The target is thioredoxin: METQIEHLNVKSIIENNGNVLLDFYAEWCGPCQKLLPTIHKLTDELKDDVLIQKVDVDDYQELAAKYSIRNIPTLIFFKNGKPVDRHTGLITERNLRDKINRLA

We start from this antibody Fv, numbered sequentially along each chain: VH: QVQLVESGGGVVQPGGSLRLSCAASGFTSNNNAMHWVRQVPGKGLEWVAIINYDGLIKYYADSVQGRFTISRDNSKKTLFLRMNSLRAEDTAVYYCAKEEGKRLAFAYWGQGTLVTVSS VL: DIQMTQSPSTLSASVGDRVTITCRASQGIKTAVAWYQQKPGKAPKLLIYKASNLQSGVPSRFSGSGSGTEFTLTITSLQPEDFATYYCQQTYDGFTFGQGTKVEIK

Predicted complex (target, then binder):
């Protein structure tokens, strides 16, 4: 997929889905690599509860700036188009699951 | 023609400060991360810091964390390294470097500027 | 912290030789490795990115391979201009360089 031709429309994603989690990351980020298995697992398991969208800060420069991403990984939780929670750094599967369940 | 040119190196006493600059020319945009890399004369390369394209995401090697600040001014196509609380082990040639595309590799390098920290 | 260990530290070779330099990572890093050449008094020059991709303008006698923890730079027919110091760099967790391999004239 060419990122310039099929850019993510994050505004549409956030507005047209009830619960959304944006995962801001970079390929050179060690903690992001450690979080990846958890993100993949929960994406599969919780697909009916939340839309989890990874956002590479090197590809989506303006989006990272819009949400003032200063540290990675950063997770931003949206409910019905509004940001309702934010977490920076590593997070356990249990705690991430709890945060996602609170979006219900 | 793409070029990176460092300036601001010199001799400084321990505890002193310097600000290095890196002028970028020939680039049509500032959409890539930039880096500082240093090399003690006769020794290997040591990565120092990264700054992303919008200037908000910054990371440092442990050896300089808290003492060095990387910044950029995209309107002037200039990268900076402000070095405070300088130590003898900071003596090195300092290179600026720039990535190309999403290769996670330093395709462009300046010629370096020498920083000497001695009493 | 990911450490990158190069071997050998110094290598003596003649023009025309096949040269192999190895870099080992302290943990798995997939293919997140770059290789650089540096001549005395000059800045490093990018040769290989993502373990095996040849940078534009680099002669085809240079090649890279490996994944996981072991990576190799190969020069298939050493030329006079190839006597230099070579560095690997991991880019999986930060941007750590190996300590360098000096390729000298035998």
């Amino acid at each position: 997929m060419e990122t310039q031709i099929e850019h993510l429309n994050v505004k549409s994603i956030i507005e047209n889905n009830g619960n959304v989690l944006l995962d801001f990351y970079a390929e050179w980020c060690g903690p992001c690599q450690k979080l990846l298995p958890t993100i993949h697992k929960l994406t599969d398991e919780l697909k009916d509860d939340v839309l989890i969208q990874k956002v590479d800060v090197d590809d989506y420069q303006e989006l990272a700036a819009k949400y003032s991403i200063r540290n990675i990984p950063t997770l931003i939780f949206f409910k019905n188009g509004k940001p309702v929670d934010r977490h920076t750094g590593l997070i356990t599967e249990r705690n991430l699951r709890d945060k996602i369940n609170r979006l219900a | 023609q793409v070029q990176l040119v460092e300036s601001g190196g010199g001799v400084v006493q321990p505890g002193g400060s310097l600000r290095l600059s890196c002028a970028a020319s020939g680039f049509t945009s500032n959409n890539n991360a930039m880096h500082w890399v240093r090399q003690v004369p006769g020794k290997g390369l040591e990565w120092v810091a990264i700054i992303n394209y919008d200037g908000l995401i910054k990371y440092y090697a442990d050896s300089v964390q808290g003492r060095f600040t990387i910044s950029r001014d995209n309107s002037k196509k200039t990268l900076f390294l402000r070095m405070n609380s300088l130590r003898a082990e900071d003596t090195a040639v300092y290179y600026c470097a720039k990535e190309e595309g999403k290769r996670l590799a330093f395709a462009y390098w300046g010629q370096g500027t020498l920083v000497t920290v001695s009493s | 912290d990911i450490q990158m260990t190069q071997s050998p530290s110094t290598l003596s070779a003649s023009v025309g030789d096949r040269v192999t330099i190895t870099c080992r990572a302290s943990q798995g890093i997939k293919t997140a490795v770059a290789w650089y050449q540096q001549k005395p008094g000059k800045a490093p020059k990018l040769l290989i990115y993502k373990a095996s991709n040849l940078q534009s303008g680099v002669p085809s006698r240079f090649s890279g391979s490996g994944s996981g923890t072991e990576f190799t730079l190969t020069i298939t027919s050493l030329q006079p201009e190839d006597f230099a110091t070579y560095y690997c760099q991991q880019t999986y967790d930060g941007f750590t360089f190996g300590q360098g391999t000096k390729v000298e004239i035998k």

All structures and effects here come from a prediction model, and real binding may differ.

Our first trial is heavy-chain Tyr59Arg, and predicted affinity hardly moves. The tyrosine, in CDR-H2, rests against target Trp28 and Ile72 and hydrogen bonds to the Ile72 backbone. Arginine gives up the Ile72 packing but keeps the rest, which suggests that this packing is dispensable. The starting design remains our template, the best design so far.

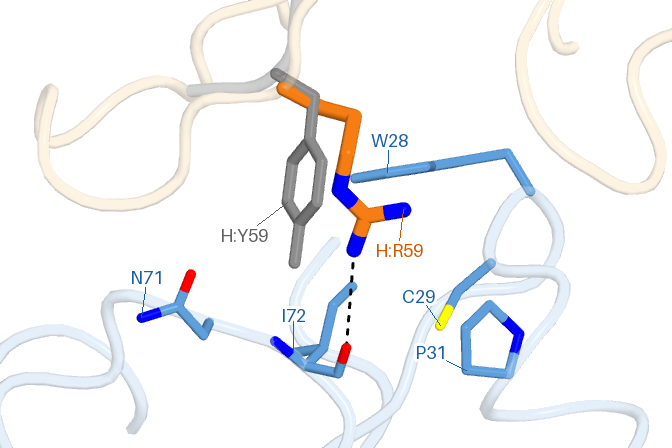
Heavy-chain Tyr59Arg, with the old side chain gray, the new one orange, and target residues including Trp28 and Ile72 blue. Throughout, dashed lines are the polar contacts of just the one model drawn; the text goes by what most predictions agree on, which may be fewer bonds.

Next comes heavy-chain Ile50Trp/Tyr53Glu/Lys102Tyr, which is expected to reduce affinity sharply. In the template, these positions respectively touch target Trp28, hydrogen bond to the backbone of target Val57 and Gln61, and pair with target Asp59. The variant cannot be placed reliably on the target, and we cannot divide the blame among its mutations.

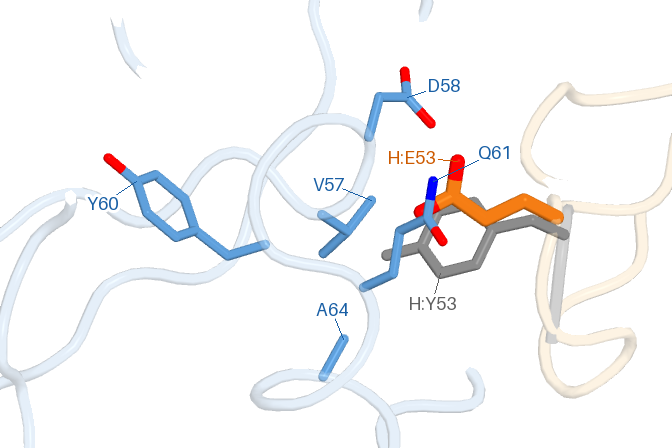
Heavy-chain Tyr53Glu, laid onto the template's pose near target Val57, Asp58 and Gln61.

With heavy-chain Asn31Lys, predicted affinity rises. This CDR-H1 position keeps its backbone hydrogen bond to target Gln61, while the longer, positive side chain reaches target Glu62. That added salt bridge probably explains the gain, and the lysine joins the template.

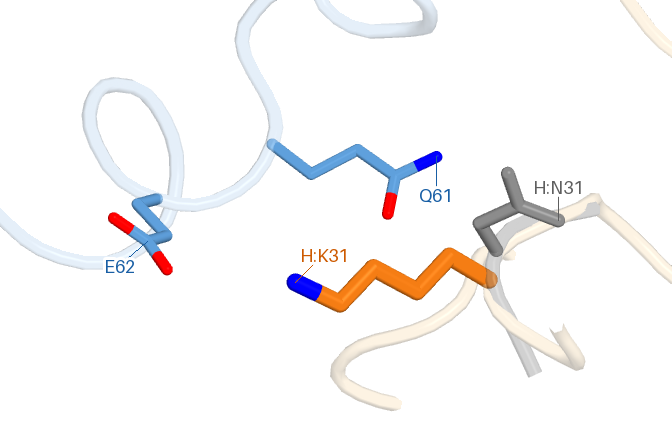
Heavy-chain Asn31Lys beside target Gln61 and Glu62.

Now we combine heavy-chain Ile50Lys with light-chain Tyr92Leu/Phe95Ser. Predicted affinity falls steeply. The isoleucine and phenylalanine both lie against target Trp28, and the tyrosine against target Gln33. No dependable complex emerges for the variant, but a charge and a small polar group would plausibly make poor neighbours for a tryptophan ring.

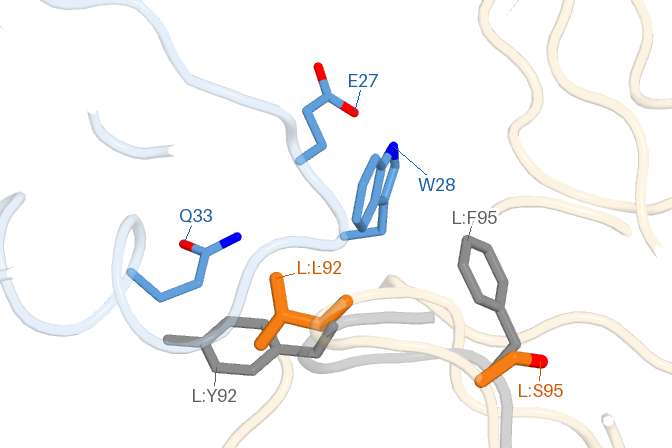
Light-chain Tyr92Leu/Phe95Ser, superimposed on the template's pose with target Glu27, Trp28 and Gln33.

Light-chain Phe95Val, on its own, is expected to reduce affinity greatly. It removes the CDR-L3 ring that meets target Trp28, and the antibody's placement becomes uncertain. Valine is still hydrophobic, so the position seems to need the reach or flat face of the ring as well.

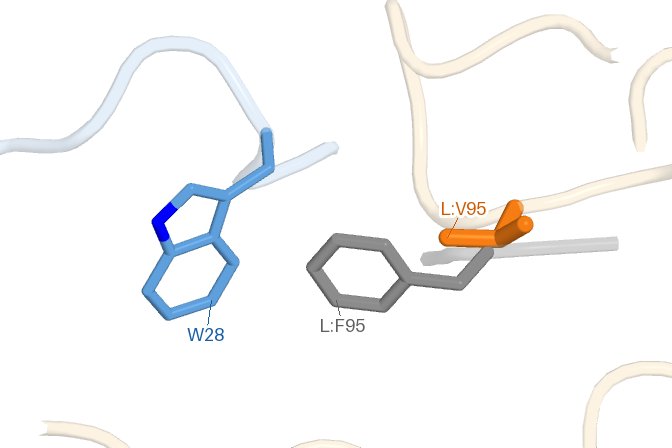
Light-chain Phe95Val with target Trp28.

When we try heavy-chain Tyr59Phe, predicted affinity falls. The ring still contacts target Trp28 and Ile72, but without its hydroxyl it cannot bond to the Ile72 backbone. Heavy-chain Leu104 also loses contact with target Glu27. Recall that arginine keeps the hydrogen bond and is tolerated: together, the two trials suggest that a donor matters more here than a ring.

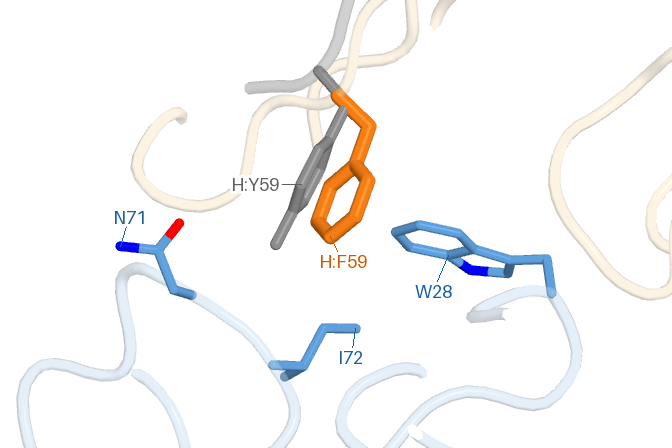
Heavy-chain Tyr59Phe alongside target Trp28, Asn71 and Ile72.

Heavy-chain Asp54Thr, also in CDR-H2, is expected to enhance affinity. Aspartate touches only target Ala65, whereas threonine also meets target Gln61. Elsewhere, heavy-chain Lys102 gains packing and a salt bridge with target Glu27, heavy-chain Tyr53 trades packing against Gln61 for a backbone hydrogen bond, and heavy-chain Leu56 leaves target Arg70. The benefit may come from this resettling, or from shedding a negative charge near an acidic surface. We carry threonine forward.

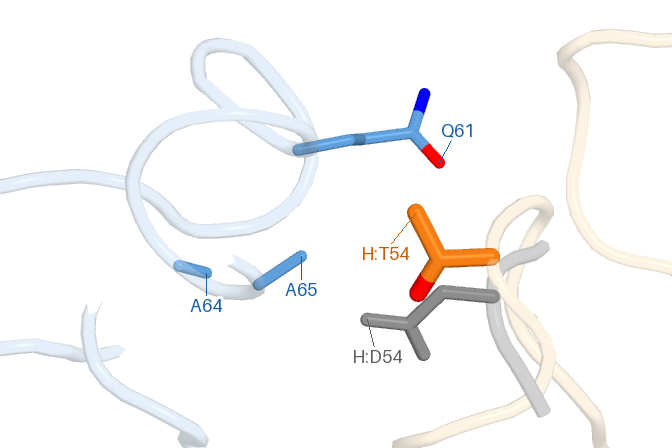
Heavy-chain Asp54Thr near target Gln61, Ala64 and Ala65.

For heavy-chain Ile57Phe/Arg103Lys/Leu104Pro, predicted affinity falls a long way. The isoleucine nestles among target Trp28, Val57, Ile69 and Arg70, the arginine has no stable partner, and the leucine touches target Glu27. A ring might crowd that hollow, or proline might distort CDR-H3, but without a trustworthy structure both are guesses.

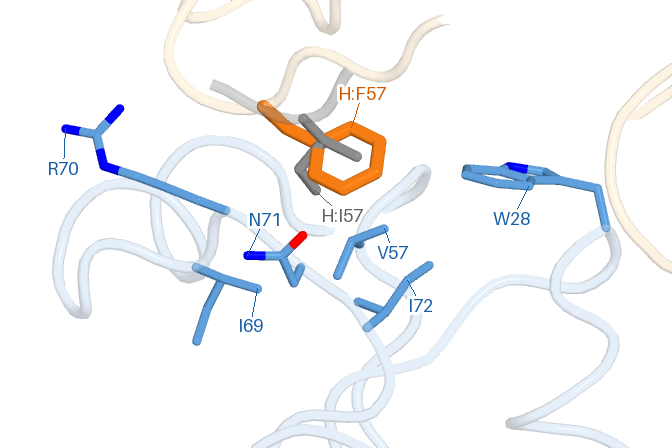
Heavy-chain Ile57Phe among target Trp28, Val57, Ile69 and Arg70.

Heavy-chain Lys102Arg leaves predicted affinity about the same. In the template, this CDR-H3 lysine forms salt bridges with target Glu27, Asp56 and Asp59. Arginine engages only Asp59, so a positive charge at this acidic patch may count for more than its exact partners. The template keeps lysine.

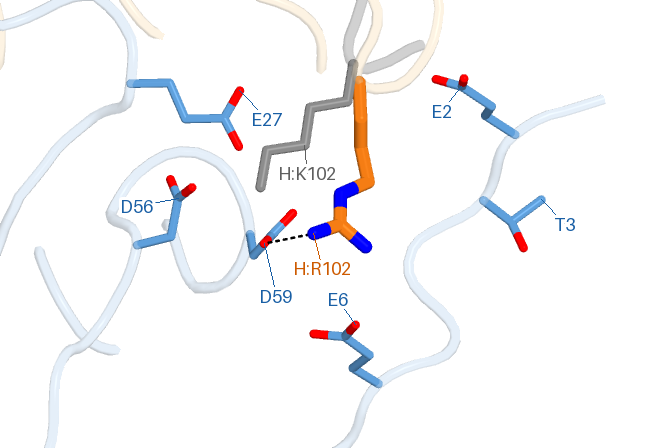
Heavy-chain Lys102Arg with target Glu27, Asp56 and Asp59.

At the same position, heavy-chain Lys102Tyr is expected to reduce affinity severely. The salt bridges vanish, and the neutral ring merely grazes target Asp59. This strengthens the case for a positive charge.

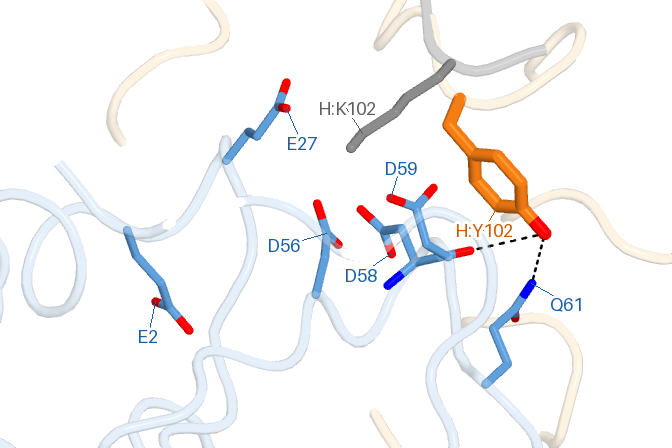
Heavy-chain Lys102Tyr with target Glu27, Asp56, Asp58 and Asp59.

Moving to the framework, we try light-chain Tyr49Asn, and predicted affinity holds steady. Neither residue makes lasting contact with the target. Heavy-chain Leu104 picks up a contact with target Trp28, to no evident benefit, and we leave the mutation behind.

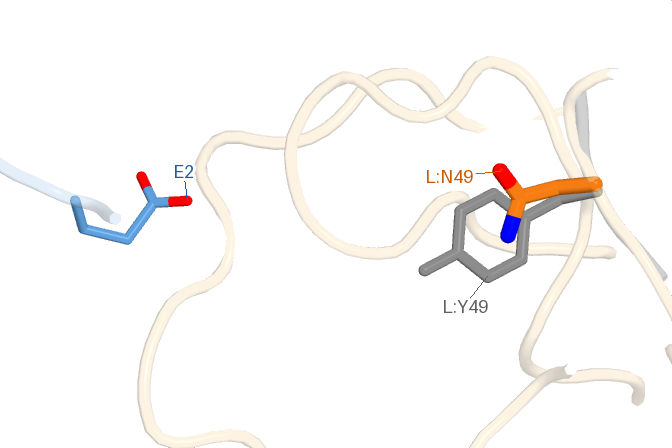
Light-chain Tyr49Asn with target Glu2.

Heavy-chain Ala33Asn/Lys102Arg together with light-chain Gly94Leu is expected to enhance affinity. Where alanine has no stable contact, asparagine hydrogen bonds to target Asp58. Arginine now keeps the salt bridges to target Glu27, Asp56 and Asp59 and leans against Asp58. Leucine preserves glycine's backbone hydrogen bond with target Trp28 and adds a hydrophobic side chain against it. Meanwhile, light-chain Lys50 gains a salt bridge to Glu27, and heavy-chain Ile57 loses touch with Trp28. Arginine alone makes little difference, which points to the other mutations or to cooperation among them. All three enter the template.

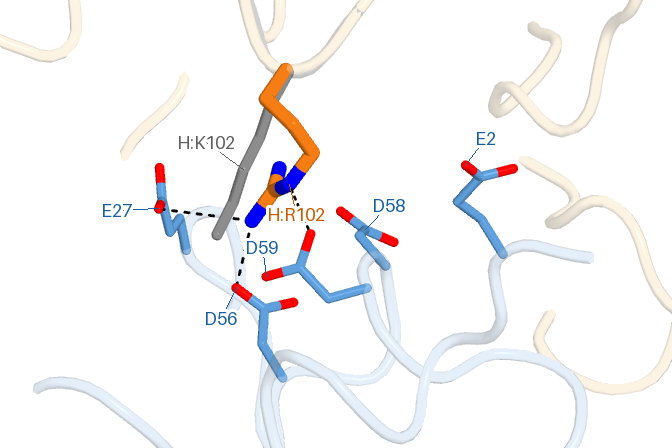
Heavy-chain Lys102Arg among target Glu27, Asp56, Asp58 and Asp59.

Light-chain Asp93Ser brings no clear change in predicted affinity. The aspartate sits against target Gly30 and hydrogen bonds to its backbone, while serine only brushes target Trp28 and Gly30. Apparently this bond contributes little, though the template retains aspartate.

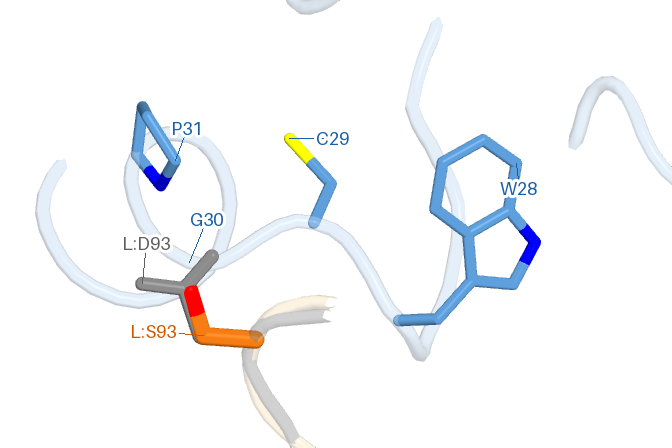
Light-chain Asp93Ser beside target Trp28, Cys29, Gly30 and Pro31.

With heavy-chain Ser29Asp, predicted affinity is essentially unchanged. That fits a CDR-H1 position where neither side chain consistently reaches the target. Serine stays.

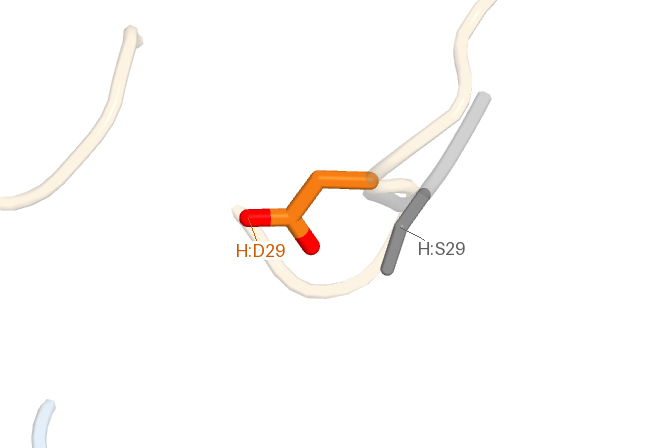
Heavy-chain Ser29Asp, with no target residue near enough to draw.

We then pair heavy-chain Leu56Val/Ile57Tyr with light-chain Tyr92Gln, and predicted affinity falls sharply. Valine keeps leucine's contact with target Ala65 and adds target Ile69 and Arg70. The new tyrosine lets go of those two, keeps target Val57, touches target Trp28 and hydrogen bonds to target Asp58. Glutamine still meets target Gln33. These contacts do not explain so large a loss, and no single mutation can be blamed.

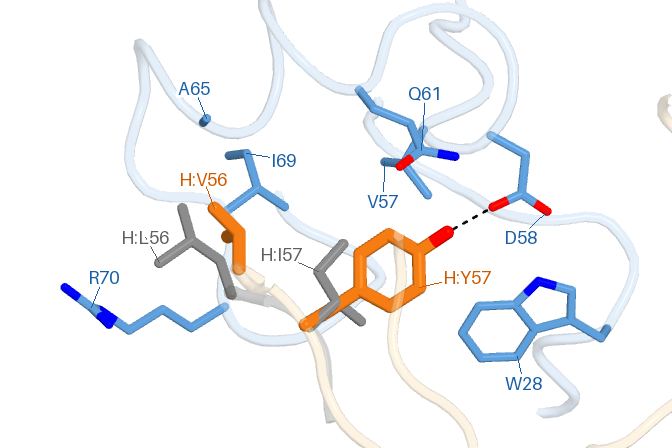
Heavy-chain Leu56Val/Ile57Tyr with target Trp28, Val57, Asp58, Ala65, Ile69 and Arg70.

The best design overall therefore carries heavy-chain Asn31Lys/Ala33Asn/Asp54Thr/Lys102Arg and light-chain Gly94Leu. Its interface is modelled with confidence, and its predicted affinity is far above that of the start.

Here is its sequence: VH: QVQLVESGGGVVQPGGSLRLSCAASGFTSNKNNMHWVRQVPGKGLEWVAIINYTGLIKYYADSVQGRFTISRDNSKKTLFLRMNSLRAEDTAVYYCAKEEGRRLAFAYWGQGTLVTVSS VL: DIQMTQSPSTLSASVGDRVTITCRASQGIKTAVAWYQQKPGKAPKLLIYKASNLQSGVPSRFSGSGSGTEFTLTITSLQPEDFATYYCQQTYDLFTFGQGTKVEIK

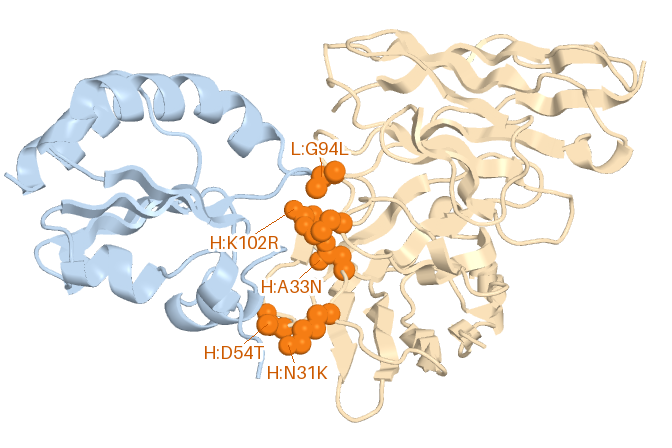
The final complex, with the target pale blue, the antibody pale orange and the mutated side chains as orange spheres.

So what does thioredoxin want from a binder? Around target Trp28, the predictions favor hydrophobic company: a ring at light-chain 95, supported by heavy-chain Ile50 and light-chain Leu94. At heavy-chain 59, they favor a side chain that lies against that tryptophan and donates a hydrogen bond to the target Ile72 backbone, as tyrosine and arginine do.

At target Glu27, Asp56 and Asp59, they favor lysine or arginine at heavy-chain 102, with heavy-chain Asn33 bonding to neighbouring target Asp58. Near target Gln61, they prefer a small, neutral threonine at heavy-chain 54 and lysine at heavy-chain 31, although its salt bridge to target Glu62 is absent from the final model.

The predictions argue against shrinking light-chain Phe95, removing the donor at heavy-chain 59, or trading the charge at heavy-chain 102 for a neutral ring. Aromatic residues at heavy-chain 57 and bulky or charged ones at heavy-chain 50 also look risky, though we see them only alongside other mutations.